A tryptophan on an exposed β-strand marks this site on the target, a DUF7684 domain-containing protein from Cytophagales.

Target sequence: MEGIINNRLVKLVEYSTENNWSDQLPNKDWLCILVANDMPRRYIDEVISKIIAKDVGYVCAIGNQAELAHDLVDEEISFRYAEIEKTYLPNHTIVTTWHNDYEDGIWFALLAADSEEFKIKEVVIFAMIDGHETKRVKACLEKKKMKSQI

Starting minibinder, 91 residues: GEEKKELLELLDEAIERLEGIIEMLENGEKDYEELKRKYKEFSDIMVPIGRKHGLAHFSMAQLFNPKMTPERRLRQFKRMLEQLKKIKERV

The predicted pose of the binder on its target:
């Protein structure tokens, strides 16, 4: 657990092919900061499917694949709304954004993002990045935590 | 600087276009294709804001789900406008 910022519980979950990370995801009232760098599309597709299955309500994509990840989420939602295959979608909208800058994206997810259909109670930083980049993301969080503790 | 001024002008135009869509919905506009066309105008402004200036780009697809009621669509556009204004204030 990374802490509480703006009354939102923040935690980091790392992608792995070797464990069941989806068990760490909330199942309601949550926003996903999807952090993707240089990942094969099939892994991004897997994450998208599983966060939708966990009723994600907001997806903010960051990293060097931010625009691609955002477009893939948007395309999957659009496909499922078409009713061609009777696939699952949550009863609320899923808002999607992308940001080229880690600090901007994290600020947006914690302080600007909002939903009219539910209260964002949890924010998951979902890391599909290496450990160096994970440290950059955590540094952005520490900066926000210091400001919120005054 | 000059780049920040250009970004603020793009954000102002994006906000104006979104406010126009909200006004259409509040006045009972039900022409789905006309609303999609107006949203495309807004989206075209948001593309360079996202790609050139690195700021948030919002999803279009959910806003025009045929199952979404006009009332729910209006609420989503209003929420989007609120968030876009927060983005502008931070610039």
């Amino acid at each position: 657990m990374e802490g509480i910022i703006n009354n939102r519980l923040v935690k980091l979950v790392e992608y792995s092919t070797e464990n069941n990370w989806s068990d760490q995801l909330p199942n309601k009232d949550w926003l996903c900061i999807l952090v993707a760098n240089d990942m094969p599309r099939r892994y991004i597709d897997e994450v998208i499917s599983k966060i939708i299955a966990k009723d994600v309500g907001y997806v903010c994509a960051i990293g060097n694949q931010a625009e691609l990840a955002h477009d893939l989420v948007d395309e999957e939602i659009s496909f499922r709304y078409a009713e061609i295959e009777k696939t699952y979608l949550p009863n609320h909208t899923i808002v999607t954004t992308w940001h080229n800058d880690y600090e901007d994206g994290i600020w947006f997810a914690l302080l600007a993002a909002d939903s009219e259909e539910f209260k964002i109670k949890e924010v998951v930083i979902f890391a599909m990045i290496d450990g160096h980049e994970t440290k950059r993301v955590k540094a952005c969080l520490e900066k926000k935590k210091m400001k919120s503790q005054i | 600087g000059e780049e920040k001024k250009e970004l603020l002008e793009l954000l102002d135009e994006a906000i104006e276009r979104l406010e126009g869509i909200i006004e259409m919905l509040e006045n009972g506009e039900k022409d789905y294709e006309e609303l999609k066309r107006k949203y495309k105008e807004f989206s075209d402004i948001m593309v360079p804001i996202g790609r050139k200036h690195g700021l948030a780009h919002f999803s279009m697809a959910q806003l025009f789900n045929p199952k979404m009621t006009p009332e729910r669509r209006l609420r989503q556009f209003k929420r989007m406008l609120e968030q876009l204004k927060k983005i502008k204030e931070r610039v």

The starting binder laid a short strand alongside the target's T96 to W98, with helix 2 against W98, a loop beside I77 and Y81, and helix 3 reaching from W107 to E117. All structures and binding outcomes here are predictions, with no affinity measurements behind them. Each variant was built on, and compared with, the best design so far, called the template.

## Variant 1: G50T + N65S

Binder G50 made a backbone hydrogen bond to target N100, and N65 rested on target Y81. Predicted binding was essentially unchanged, and the template stayed. T50 kept its bond and reached W98, while S65 added a hydrogen bond to Y81, but these additions apparently counted for little.

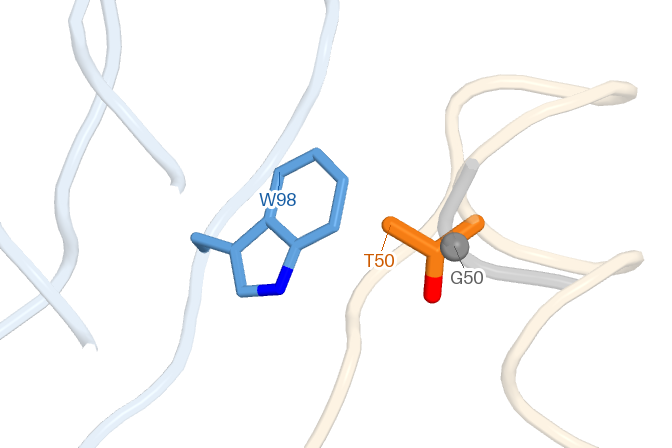
G50T beside target W98, with the old side chain gray, the new one orange and the target blue. These views use one predicted model apiece and draw its polar contacts as dashes; the discussion ignores those that don't recur across predictions.

## Variant 2: N65M + Q83V

Binder N65 touched target Y81; Q83 lay against target F108 and hydrogen-bonded to Y58 and the D114 backbone. The predicted effect was negative, and neither mutation was kept. M65 touched S78 and Y81, while V83 retained only F108. Valine cannot replace glutamine's side-chain hydrogen bonds, a plausible cause, though neither mutation was tested alone.

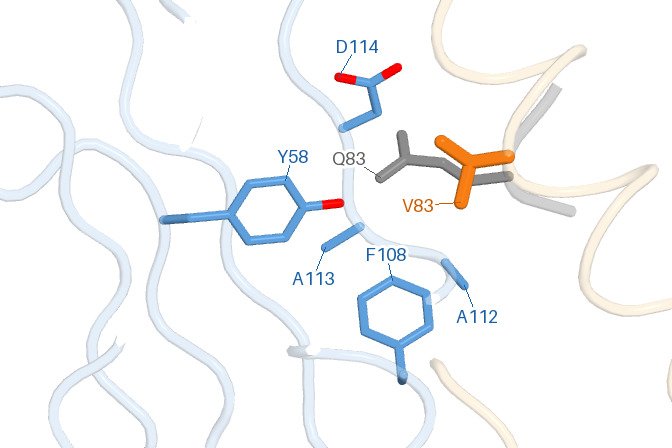
Q83V with target Y58, F108 and D114.

## Variant 3: M68K + Q76K

Binder M68 grazed target T93, and Q76 hydrogen-bonded to target T93 and E117. The variant was far less likely to bind, by the model, and was dropped. K68 gained a hydrogen bond to T93, but K76 made neither of glutamine's bonds, and binder R72 let go of the target's N91 backbone. Lysine, which only donates hydrogen bonds, probably substituted poorly for the amide.

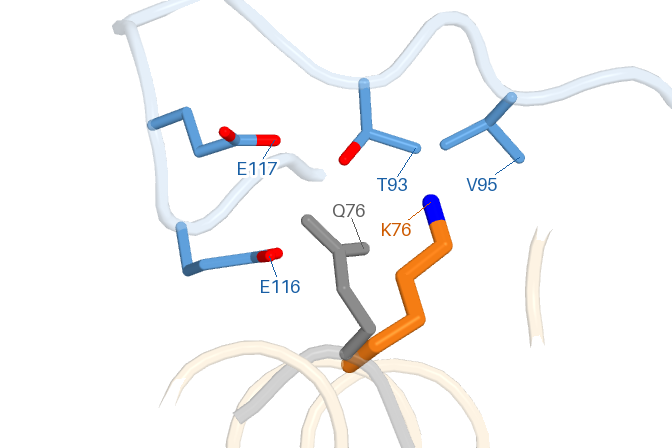
Q76K among target T93, V95, E116 and E117.

## Variant 4: Q62M + R90L

Binder Q62 sat against target I77, Y81 and T93 and hydrogen-bonded to the I94 backbone. R90 lay on target W107 and formed a salt bridge with D104, close to the like-charged K144. The pair was predicted to diminish binding sharply and was discarded. No reliable bound structure emerged, so the new contacts are unknown. Removing both polar anchors may have been responsible.

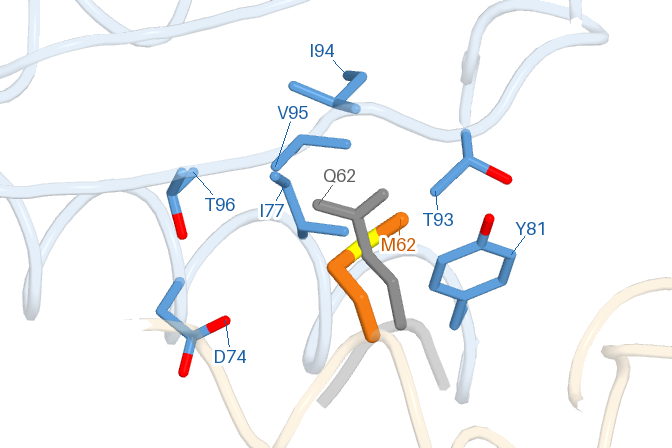
Q62M with target I77, Y81, T93 and I94.

## Variant 5: A61L + R72M

Binder A61 touched target D74, while R72 paired with target E117 and bonded to the N91 backbone. By the model, binding became less likely, so the template stood. L61 added a backbone hydrogen bond to D74, M72 only brushed T93 and E117, and binder Q62 lost its packing against T93. Either leucine's bulk or the loss of arginine's polar contacts could have contributed.

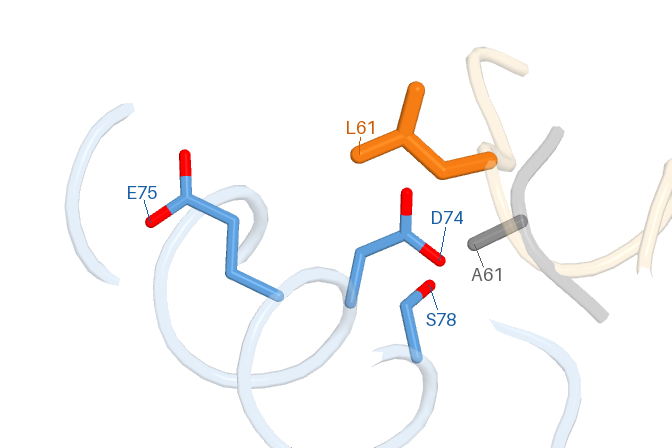
A61L beside target D74, E75 and S78.

## Variant 6: F58I + R72K

Binder F58 lay against target T97 and F108, and R72 held target E117 and the N91 backbone. The predicted effect was positive, and both mutations entered the template. I58 kept both packing partners, and K72 kept the salt bridge. Binder A56 now touched target H99, and S59 hydrogen-bonded to target H70. Isoleucine suits β-strands and may have seated this one better, although its share cannot be separated from lysine's.

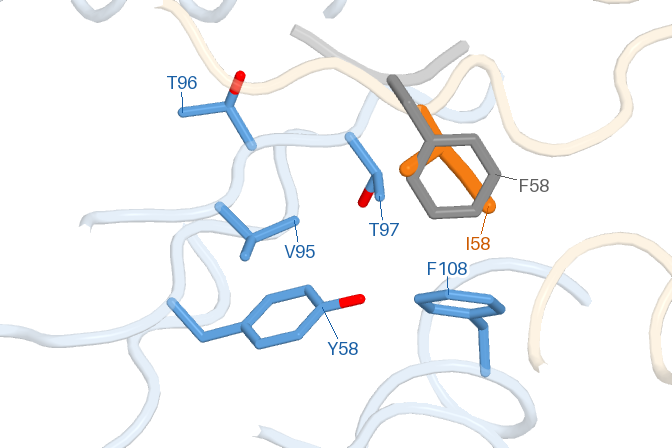
F58I with target V95, T97 and F108.

## Variant 7: V47T + R79S

Binder V47 skimmed target W98, while R79 formed salt bridges with target D114 and E116. The mutations were predicted to boost binding and were carried forward. T47 made no lasting contact, and S79 scarcely reached the two acids. Binder A61 gained a backbone hydrogen bond to target Y81, while A56 lost target H99 and Q83 lost target F108. These contacts do not explain the gain.

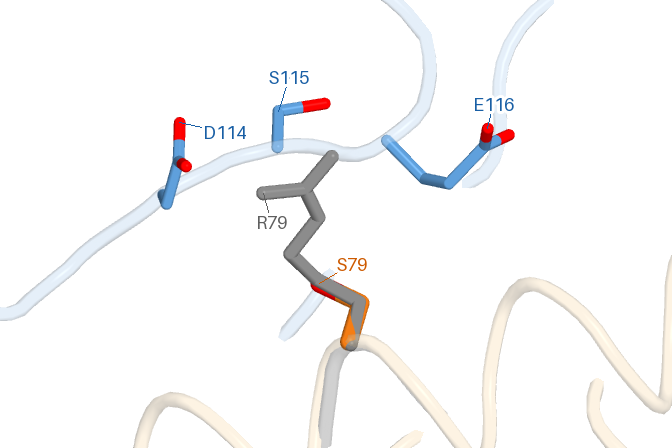
R79S beside target D114, S115 and E116.

## Variant 8: I58V + M60Q

Binder I58 touched target T97 and F108, and M60 leaned on target T93. This variant was less likely to bind, by the model, and was set aside. V58 no longer reached F108, Q60 shifted to V95, and binder A61 lost its bond to Y81. Thinner hydrophobic packing across the two positions is a possible reason.

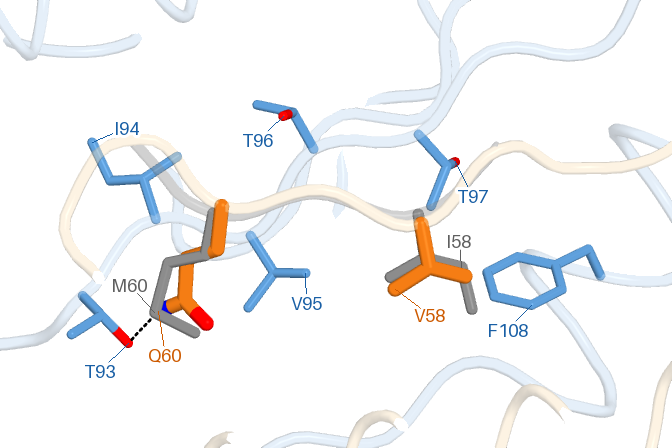
I58V + M60Q with target T93, V95, T97 and F108.

## Variant 9: A56V + I87V

Binder A56 and I87 both touched target F108, and A56 also made a backbone hydrogen bond to target D104. By the model, binding became more likely, making this the template. Both valines contacted F108, and V56 also reached H99. Binder L55 gained a backbone bond to H99, while I58 traded F108 for V95. Enlarging one side chain while trimming the other may have improved the fit around F108.

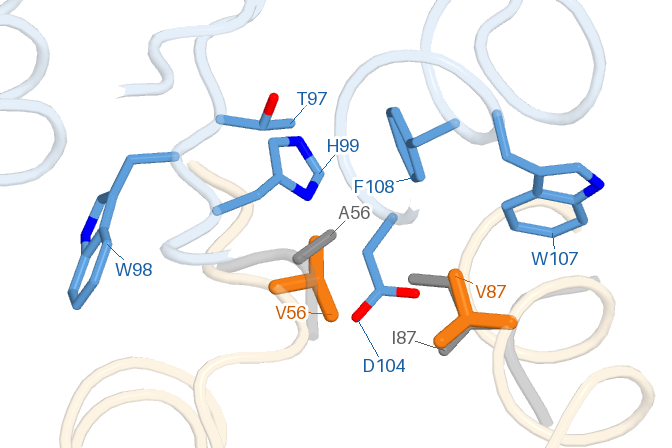
A56V + I87V with target H99, D104, W107 and F108.

## Variant 10: G50A + A61P

Binder G50 bonded through its backbone to target N100, and A61 rested on target D74 and I77. The predicted effect was neutral, and neither mutation was adopted. A50 added contact with W98, and P61 kept alanine's partners. As with threonine earlier, reaching W98 from position 50 brought no evident benefit.

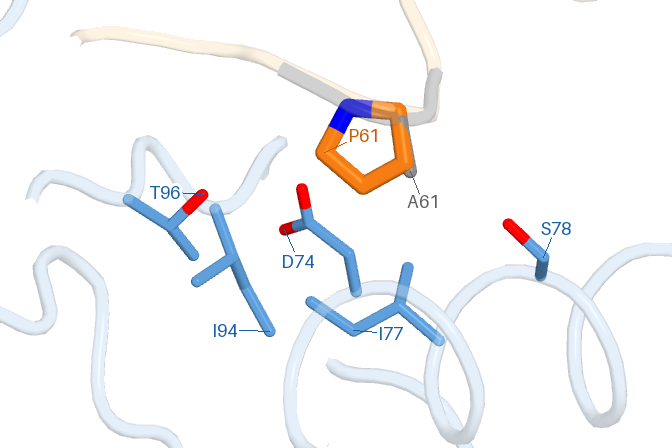
A61P near target D74, I77 and S78.

## Variant 11: H57K + Q62L

Binder H57 lay on target W98 and paired with its backbone; Q62 touched target I77 and T93 and bonded to the I94 backbone. The pair was predicted to diminish binding and was not kept. K57 preserved both W98 interactions. L62 touched I77 and Y81 but could not bond to I94. That loss may have mattered, as may the removal of histidine's ring.

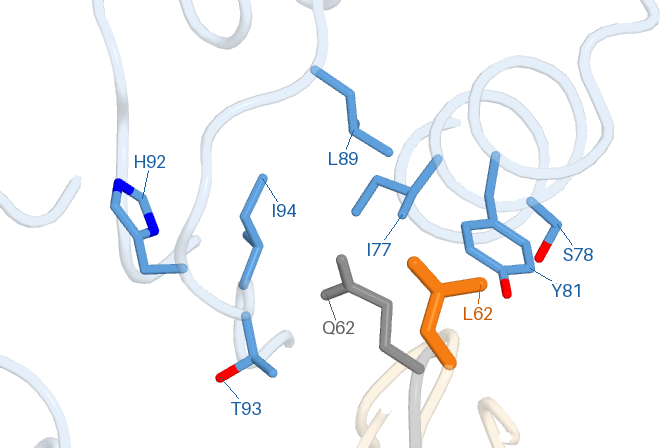
Q62L among target I77, Y81, T93 and I94.

## Variant 12: H53K + H57K

Binder H53 had no stable partner, whereas H57 engaged target W98 through packing and a backbone bond. The predicted effect was negative, leaving the template in place. K53 formed a salt bridge with D104, but the strand pairing slipped: K57 bonded to T96, and binder L55 took over W98. Contacts with target H99 and T97 were lost. The altered register probably cost more than the charge pair supplied.

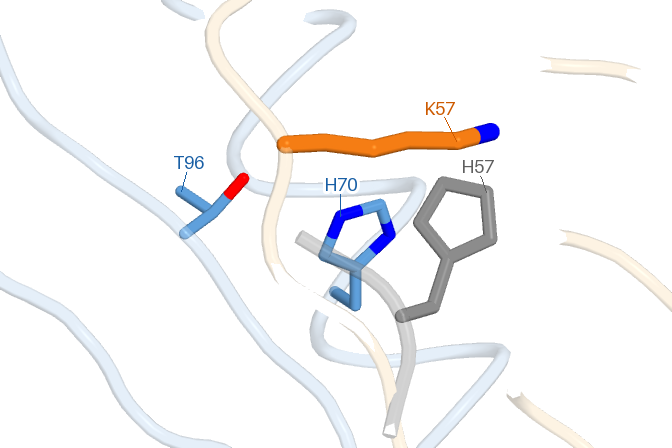
H57K near target H70 and T96, with the old binder laid onto the new pose.

## Variant 13: G54F + I58V

Binder G54 paired backbones with target N100, and I58 touched target V95 and T97. The variant was about as likely to bind, by the model, and the template was retained. F54 took over H99 and F108 from binder V56, and V58 kept only V95. Binder H53 and L55 now paired with N100 and W98. The new ring may have offset the packing lost nearby.

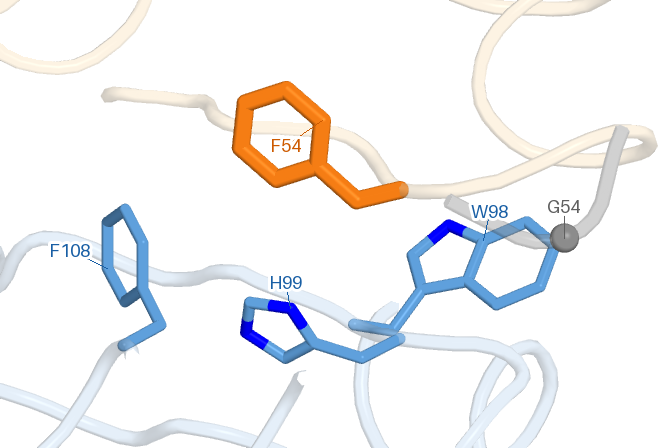
G54F with target W98, H99 and F108, the old binder superimposed on the new pose.

## Variant 14: Q76F + Q83I

Binder Q76 hydrogen-bonded to target T93 and E117, and Q83 to target Y58 and the D114 backbone. The predicted effect was strongly negative, and both mutations were dropped. F76 hardly reached V95, and I83 simply rested on F108. The binder also lost its backbone bonds from L55 to H99 and from H57 to W98. Removing helix 3's polar anchors seemingly unsettled the strand too.

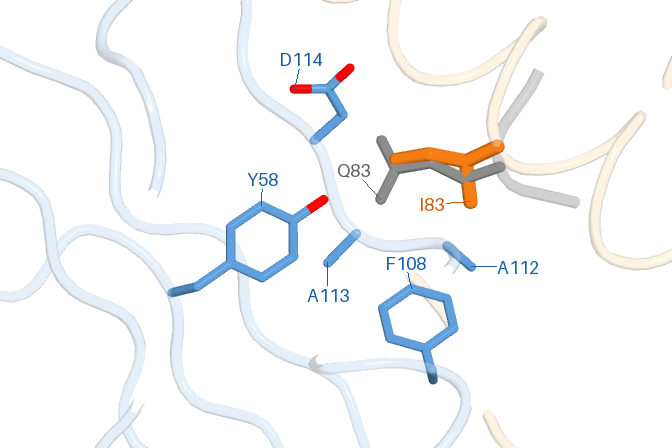
Q83I with target Y58, F108, A113 and D114.

## Variant 15: K72E + R90F

Binder K72 formed a salt bridge with target E117, and R90 formed another with target D104 while lying on W107. Predicted binding hardly moved, so the template stayed. E72 had no persistent contact, and F90 kept W107. Neither salt bridge appeared essential, although aromatic packing or relief of repulsion from target K144 may have compensated.

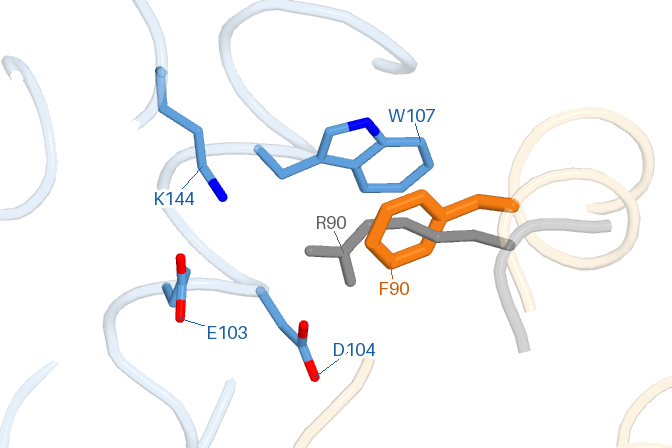
R90F among target E103, D104, W107 and K144.

## Variant 16: N65Q + R75V

Binder N65 touched target Y81, and R75 formed a salt bridge with target E116. The model showed no clear change in binding, and neither mutation was taken up. Q65 and V75 still touched those partners, without the salt bridge. Binder K67 gained contacts with Y81, while K72 lost its bridge to E117 and Q76 its bond to T93. Gains and losses may have balanced.

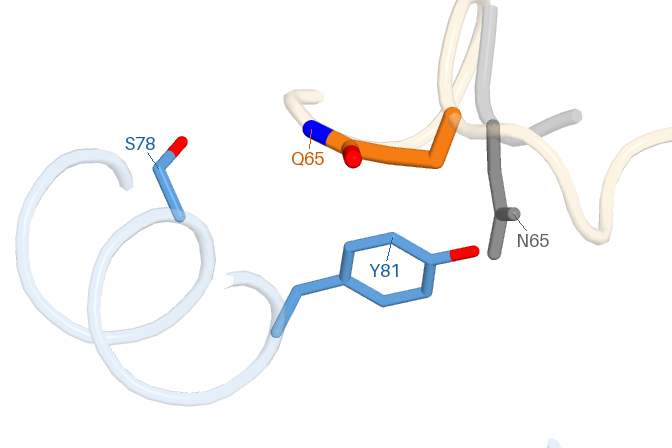
N65Q beside target S78 and Y81.

## The best design and its interface

Variant 9 was the best overall, carrying V47T + A56V + F58I + R72K + R79S + I87V. By the model, it was far more likely to bind than the start, and its interface was predicted with confidence.

Final sequence: GEEKKELLELLDEAIERLEGIIEMLENGEKDYEELKRKYKEFSDIMTPIGRKHGLVHISMAQLFNPKMTPEKRLRQFKSMLEQLKKVKERV

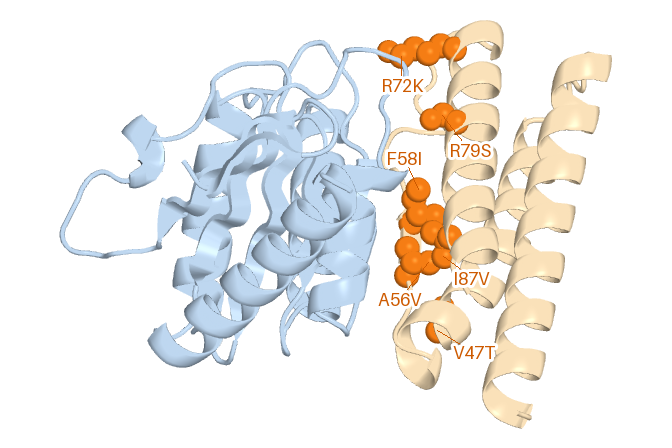
The whole final complex, target pale blue and binder pale orange, with side chains that differ from the start as orange spheres.

The predictions favored a binder strand held in register against target T96 to W98, with H57 on the tryptophan, a branched hydrophobic I58 over V95 and T97, and a small, polar S59 bonding to H70, D74 and T96. Valines at binder 56 and 87 suited target F108. Because mutations came in pairs, these individual preferences remain inferences.

Around that strand, the predictions favored hydrogen-bonding glutamines at binder 62, 76 and 83, reaching target I94, T93 with E117, and Y58 with D114, respectively. Every variant replacing one of them diminished predicted binding. Salt bridges from binder 72, 75, 79 and 90 looked more dispensable, and position 50 tolerated small side chains. The changes to avoid, by the model, were hydrophobic replacements for those glutamines, lysine at 57 or 76, and reducing hydrophobic packing at 58 and 60 together.